# Reviewing nanobody edits against a TfoX/Sxy family protein

The target is a TfoX/Sxy family protein from a Candidatus Dojkabacteria bacterium, and the sequence used here may be one domain of it. The binder is a 118-residue nanobody, numbered sequentially along its chain rather than by an antibody scheme. Every structure and binding effect described here is computed, not measured.

Target: MAYNEDLVGRIRSVLSSRSGVEEKNLFGGLTFAINGNMCCSISDKTGLILRVGTEKYEEALAMPNMQPRMLGEKKMNGMVVAEPAAYASDEDLAKIVNMAADVAAALPPKEKK

Starting nanobody: QVQLVESGGGLVQAGGSLRLSCVVSGSILGSFRMGWYRQAPGKQRELVAAITSKGVTWYVDSVKGRFTISKDNAKKTVYLQMNSLKPEDTADYFCNLALFYRRVYSVWGQGTQVTVSS

This is the structural model for those sequences.
């Protein structure tokens, strides 16, 4: 199964100036992490998932084409899904990815496994 | 069965002001985002301003400082105060409600025309 390779390249470009960025393949998707903390994830089933954290959650939900990450009928706290229109431009993609990257970078680094 | 009814559009000279209203009929459960979109002839619809159920707002850059979104929970109404209007603001303005309860879905109003003459 494939996820959007062009979107992957665009996210790599946004994160290129940050240290500690890792990519991990998870069932049908690709996860970007910073210092071991999940930042954003791409899959063909859910699109672009961003960990914006609890402090930025309402701000993210106010933005165009953003919605809560749902598990069944429950919202996953601090997690949003960006519809494709939310990252049509590189400027818009950079805004939402950097929002998530700032959150991940501010968390304590996870210890080695 | 939630319905949205917009009003307050019209013709105004550049530099003028208008106040759009969007009245919600029906029950709203849980969190939501309400927004004002606009669509000019030959252009795609764009989000202009949004407000969440907790009162957090968002604005497209071209209207920051000129437009203010607000809500009145008692009247089930969302307002868009548009000041310092420019001809570029001419469009159909649509109210949208995105509901974030049990699942995500949205409701649209029929729109109200704003025309800004130079």
């Amino acid at each position: 199964m494939a996820y959007n390779e062009d979107l992957v390249g665009r996210i790599r470009s946004v994160l290129s100036s940050r240290s500690g960025v890792e990519e991990k393949n998870l069932f049908g998707g690709l996860t970007f992490a910073i210092n071991g903390n999940m930042c954003c994830s791409i899959s063909d089933k859910t699109g672009l998932i961003l960990r914006v954290g609890t402090e930025k959650y309402e701000e993210a939900l106010a933005m165009p084409n953003m919605q809560p990450r749902m598990l069944g009928e429950k919202k996953m706290n601090g997690m949003v899904v960006a519809e494709p229109a939310a990252y049509a431009s590189d400027e818009d993609l950079a805004k939402i990815v950097n929002m998530a990257a700032d959150v991940a970078a501010a968390l304590p680094p996870k210890e080695k496994k | 069965q939630v319905q949205l009814v917009e009003s307050g559009g019209g013709l105004v000279q550049a530099g003028g002001s208008l106040r759009l209203s969007c009245v919600v009929s029906g029950s709203i459960l849980g969190s939501f985002r309400m927004g004002w979109y606009r669509q000019a002839p030959g252009k795609q619809r764009e989000l202009v301003a949004a407000i969440t159920s907790k009162g957090v707002t968002w604005y497209v850059d071209s209207v920051k400082g000129r437009f203010t979104i607000s809500k009145d929970n008692a009247k089930k109404t969302v307002y868009l105060q548009m000041n310092s209007l420019k001809p570029e603001d001419t469009a159909d303005y649509f109210c949208n409600l995105a509901l974030f309860y049990r699942r995500v879905y949205s409701v649209w109003g029929q729109g109200t025309q704003v025309t800004v003459s130079s």

The site on the target runs from a helix carrying E58, E59, L61 and A62, through a loop at M63 and P64, into a strand at Q67 and P68. Other loop residues, including K75, lie nearby. Each round makes one edit to the running best, which begins as the starting nanobody.

## Round 1: R33K

Predicted binding after R33K, in CDR1, is better than that of the starting design. The arginine hydrogen-bonds to the backbone of target L61, M63 and M66 and rests against A62. Lysine keeps all of this and adds packing against L61. Its compact ammonium group may suit the carbonyls at the helix end better than a broad guanidinium does. R33K is carried forward.

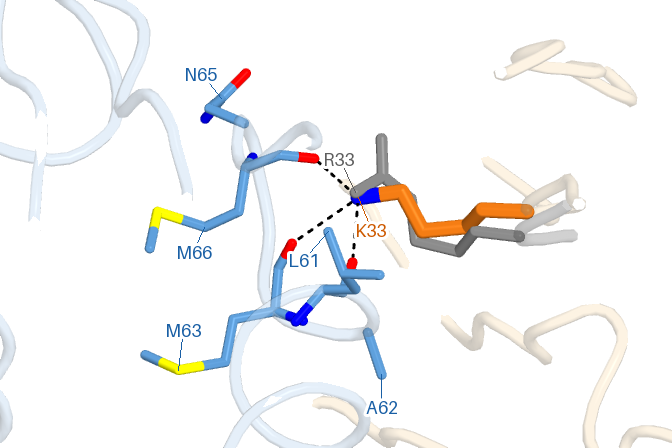
R33K beside target L61, A62, M63 and M66, with the old side chain gray, the new one orange and target residues blue, as in all close-ups. The close-ups each come from a single predicted structure, whose polar contacts are dashed; only those that persist from model to model count as bonds in the text.

## Round 2: K33W

The K33W variant is predicted to be a much weaker binder than the running best. It has no reliable pose, so its contacts are unknown. Tryptophan is bulky, neutral and has a single side-chain donor, so it probably cannot replace lysine's bonds to the target backbone. K33 stays.

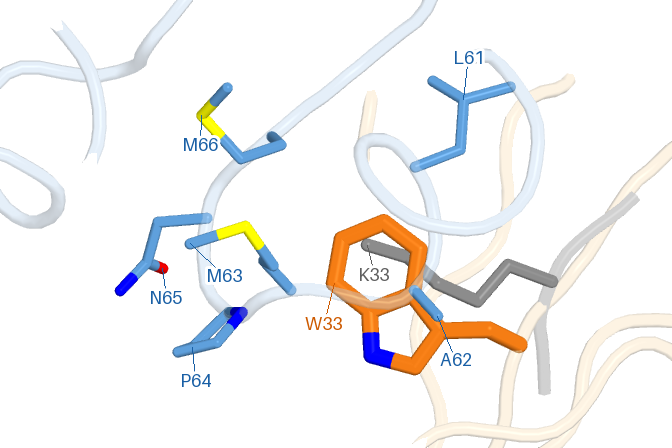
K33W with target L61 through M66.

## Round 3: T57S

Adding T57S, in CDR2, should leave binding about the same. Threonine only grazes target A62, and so does serine. The lost methyl group seems to do little at the interface, and the edit is not kept.

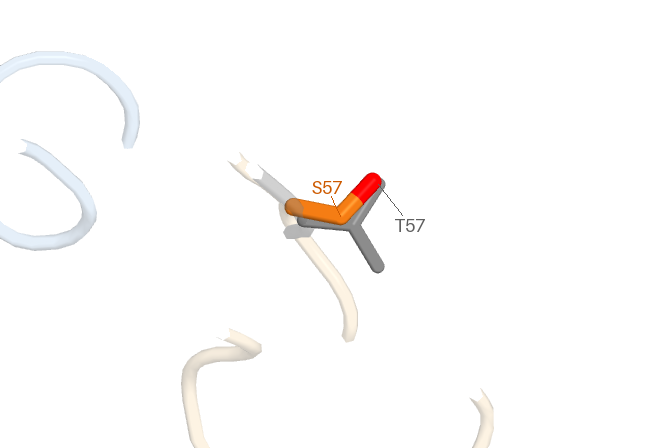
T57S, with no target residue close enough to draw.

## Round 4: W58F

After W58F, in CDR2, computed binding is far worse than that of the running best. Both rings lie against target A62, M63 and P64, so the contact partners do not explain the drop. The larger indole may cover this nonpolar patch more completely. W58 stays.

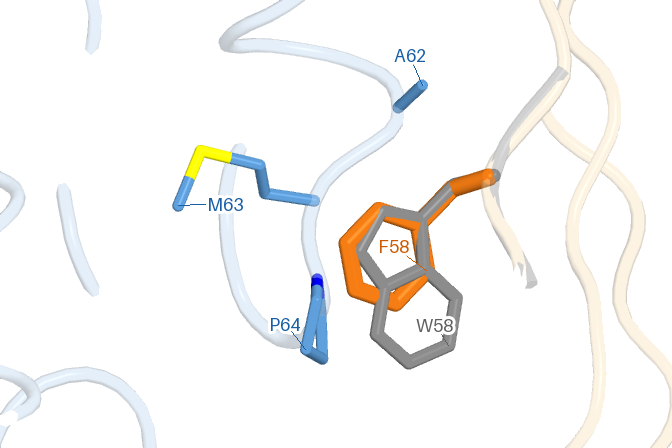
W58F against target A62, M63 and P64.

## Round 5: V56R

V56R, also in CDR2, gives a weaker binder in the predictions. Valine sits against target E58 and E59. Arginine keeps both contacts and adds a salt bridge to E59, while binder K33 loses its packing on L61. An exposed salt bridge may not repay the cost of ordering a long side chain. V56 stays.

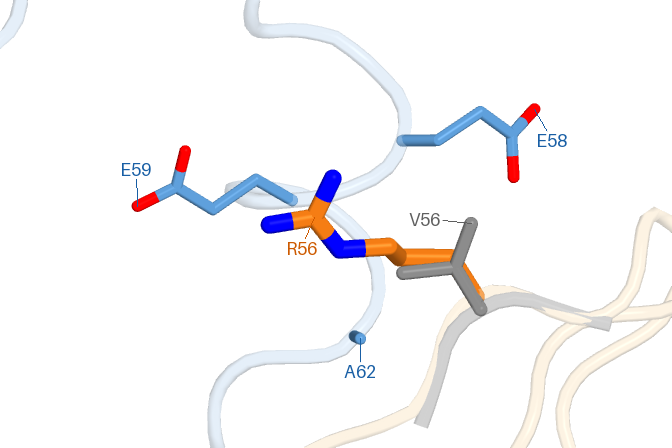
V56R near target E58, E59 and A62.

## Round 6: T52Y

Introducing T52Y in CDR2 should weaken binding greatly. Threonine hydrogen-bonds to target E58 and fits against L61 and A62, whereas the tyrosine variant cannot be placed with confidence. A large ring probably has no room this close to the helix. T52 stays.

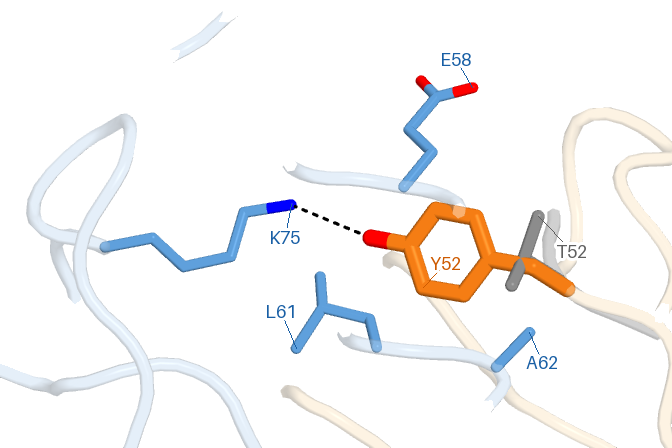
T52Y among target E58, L61, A62 and K75.

## Round 7: Y105R

With Y105R, in CDR3, predicted binding is better than that of the running best. Neither side chain touches the target consistently, so contacts offer no explanation. A change in loop conformation or longer-range electrostatics is possible. Y105R is carried forward alongside R33K.

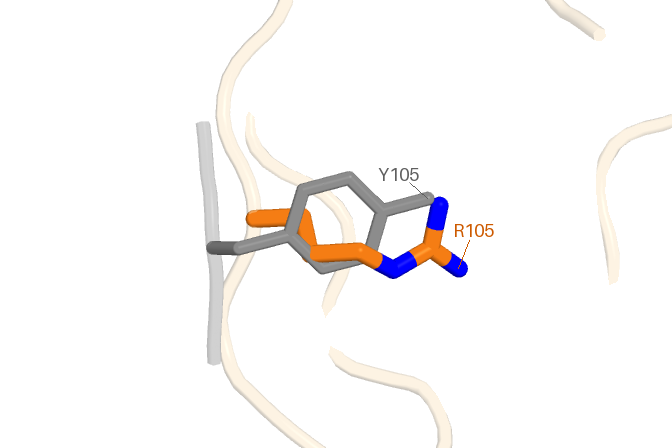
Y105R, with no target residue close enough to draw.

## Round 8: K33R

The K33R variant, which restores the original residue, is computed to be the weaker binder. Arginine makes the same backbone hydrogen bonds, but both it and binder T52 lose contact with target L61. This mirrors round 1 and shows that the predicted preference for lysine holds with R105 present. K33 stays.

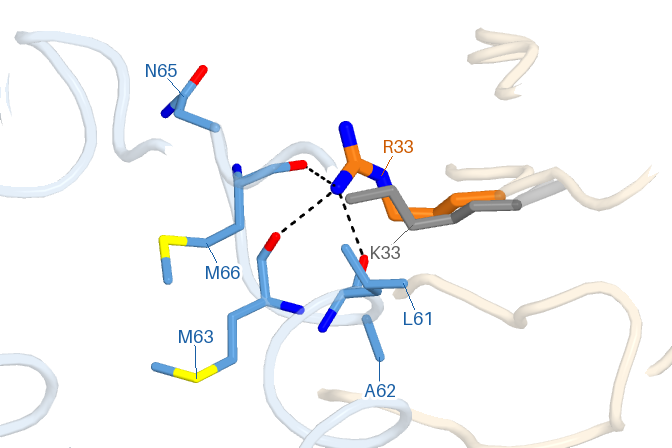
K33R beside target L61, A62, M63 and M66.

## Round 9: M34V

Making the CDR1 edit M34V should change binding little. Neither residue has a lasting target contact, as expected of a position that usually faces the nanobody's core. Binder T52 again loses its packing on target L61, which suggests that this contact alone matters little. The edit is not kept.

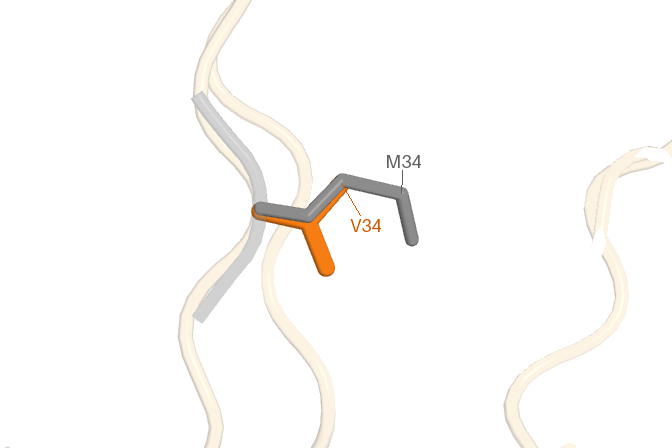
M34V, with no target residue close enough to draw.

## Round 10: Y101E

Modelled binding after Y101E, in CDR3, is on par with that of the running best. Tyrosine has no persistent target contact in this design, while glutamate forms a salt bridge with target K75. As in round 5, a new charge pair brings no predicted gain, perhaps because water competes well for both partners. Y101 stays.

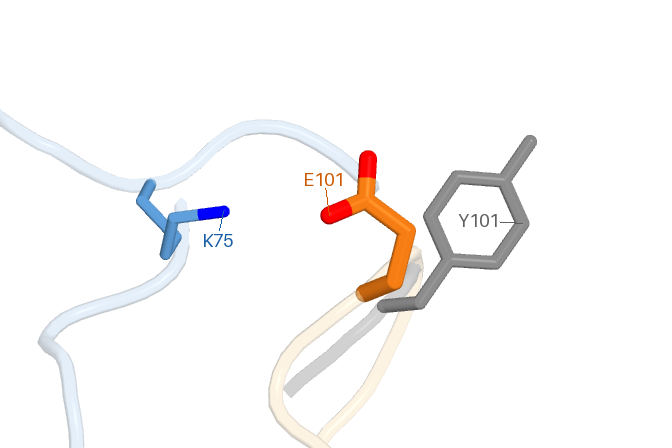
Y101E near target K75.

## Round 11: F100L

The CDR3 variant F100L is predicted to bind much more weakly than the running best. Phenylalanine lies against target P68, but with leucine no dependable pose emerges. A branched side chain may be a poor substitute for a flat ring against proline. The edit is dropped.

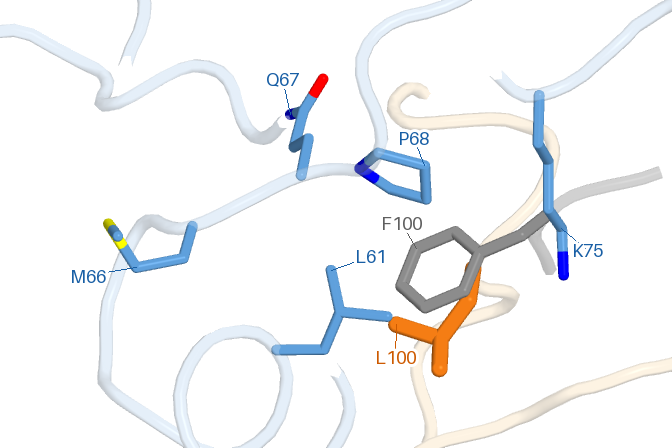
F100L among target L61, Q67, P68 and K75.

## Round 12: F100N

Adding F100N should make binding tighter. Asparagine gives up the contact with target P68 and instead hydrogen-bonds to and leans against K75. Binder Y101 now reaches target E58, with both packing and a hydrogen bond.

CDR1 adjusts too. Binder K33 trades its bond to the M66 backbone for one to the A62 backbone and stops packing on L61, while binder S31 releases K75. The gain plausibly comes from this whole rearrangement, supported by a small polar amide that leucine could not supply. F100N joins R33K and Y105R in the running best.

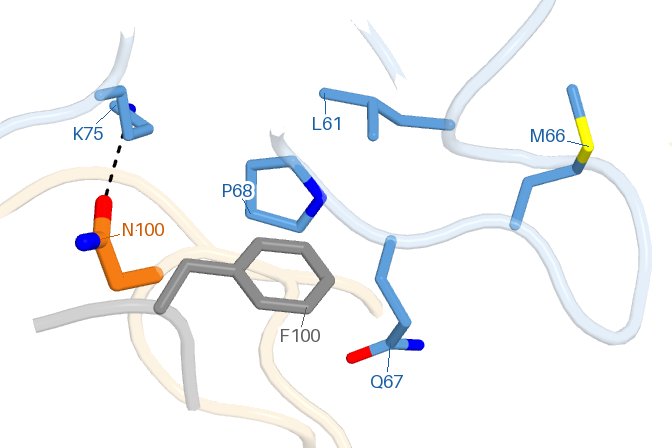
F100N among target L61, Q67, P68 and K75.

## Round 13: R102P

After R102P, in CDR3, predicted binding is worse than that of the running best. Arginine lies along target P68 and M70. Proline makes no stable contact, and the nanobody shifts on the target.

Binder F32 picks up Q67 and P68, and K33 regains L61. However, the hydrogen bonds from binder K33, N100 and Y101 to target A62, K75 and E58, respectively, all disappear. Proline's short reach and constrained backbone may both unsettle the loop. R102 stays.

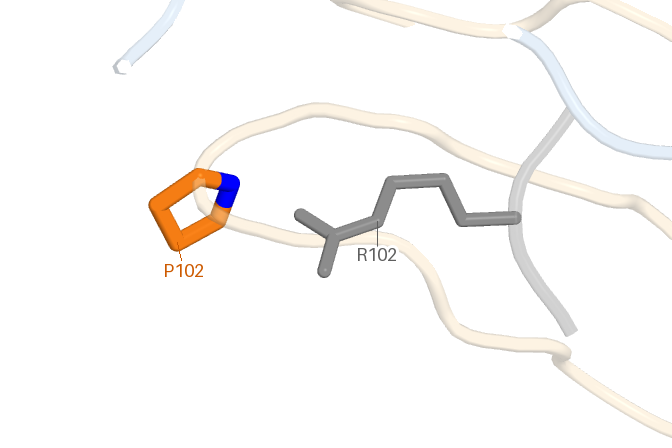
R102P, with the old binder laid onto the new pose and no target residue close enough to draw.

## Round 14: R102Y

R102Y yields a far weaker binder in the predictions. Tyrosine also fails to keep arginine's contacts with target P68 and M70. Binder N100 leaves K75 for P68, and Y101 loses its hydrogen bond to E58. Since both replacements break those CDR3 bonds, arginine's long, flexible side chain seems to help position its neighbours. R102 stays.

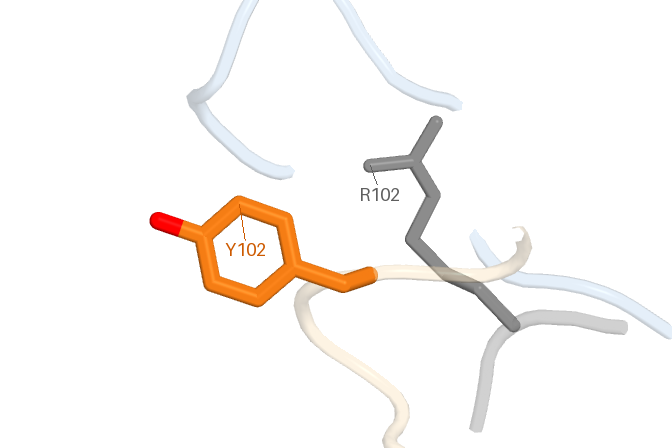
R102Y, with the old binder laid onto the new pose and no target residue close enough to draw.

## Round 15: Y101W

Introducing Y101W should weaken binding sharply. Tyrosine now hydrogen-bonds to target E58 and nestles against E58, L61 and P68, and the tryptophan variant has no trustworthy pose. The indole lacks the hydroxyl and may be too wide for this space. The tolerance for glutamate in round 10 belonged to a design in which Y101 was not yet engaged. Y101 stays.

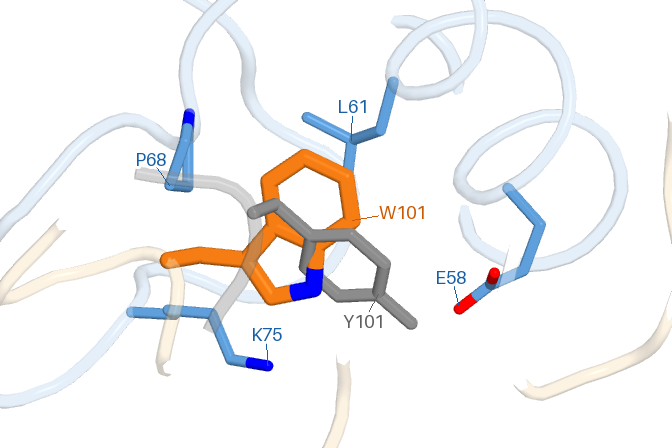
Y101W near target E58, L61, P68 and K75, with the variant laid onto the earlier design's pose.

## Round 16: N100Y

With N100Y, computed binding is far worse than that of the running best. Asparagine engages target K75, whereas tyrosine settles against P68, as phenylalanine did. Binder Y101 loses E58, K33 switches from the A62 backbone back to M66, S31 regains K75, and R102 touches target E73.

This largely undoes round 12 and suggests that a ring here favors the earlier arrangement, even when it carries a hydroxyl. N100 stays.

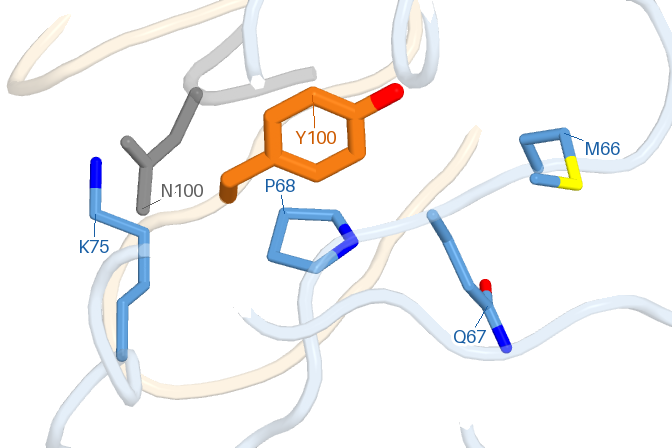
N100Y near target M66, Q67, P68 and K75.

## The resulting design

The overall best is the round 12 design, carrying R33K, F100N and Y105R. It is predicted to bind far better than the starting nanobody, and its interface is modelled with confidence.

Final nanobody: QVQLVESGGGLVQAGGSLRLSCVVSGSILGSFKMGWYRQAPGKQRELVAAITSKGVTWYVDSVKGRFTISKDNAKKTVYLQMNSLKPEDTADYFCNLALNYRRVRSVWGQGTQVTVSS

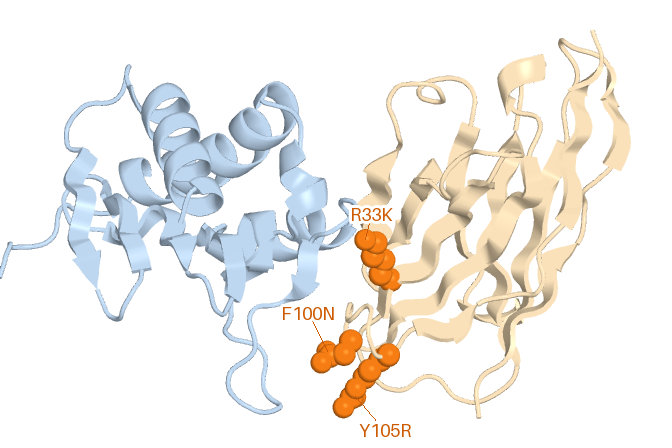
The whole final complex, with the target pale blue, the binder pale orange and side chains that differ from the start shown as orange spheres.

## What this target wants from a binder

At the end of the target helix, the predictions favor a slim, positively charged hydrogen-bond donor: binder K33, bonded to the backbone of L61, A62 and M63. Beside it they favor the broad ring of binder W58 over target A62, M63 and P64, and compact side chains at binder T52 and V56, with the threonine bonding to target E58.

In CDR3 they favor a cooperating set: the small amide of N100 for target K75, the ring and hydroxyl of Y101 for E58, L61 and P68, and the long side chain of R102 for P68 and M70. Arginine is also preferred to tyrosine at binder position 105, for reasons the contacts do not reveal. Binder L47 on target P64, K54 on E58, and R103, which bonds to the Q67 backbone and pairs with E83, complete the modelled interface but were never varied.

The predictions argue against bulky rings at binder positions 33, 52 and 102, a smaller ring at 58, leucine or an aromatic at 100, tryptophan at 101 and proline at 102. They give no reward for the salt bridges added to target E59 or K75, and are indifferent to the conservative edits at binder positions 34 and 57.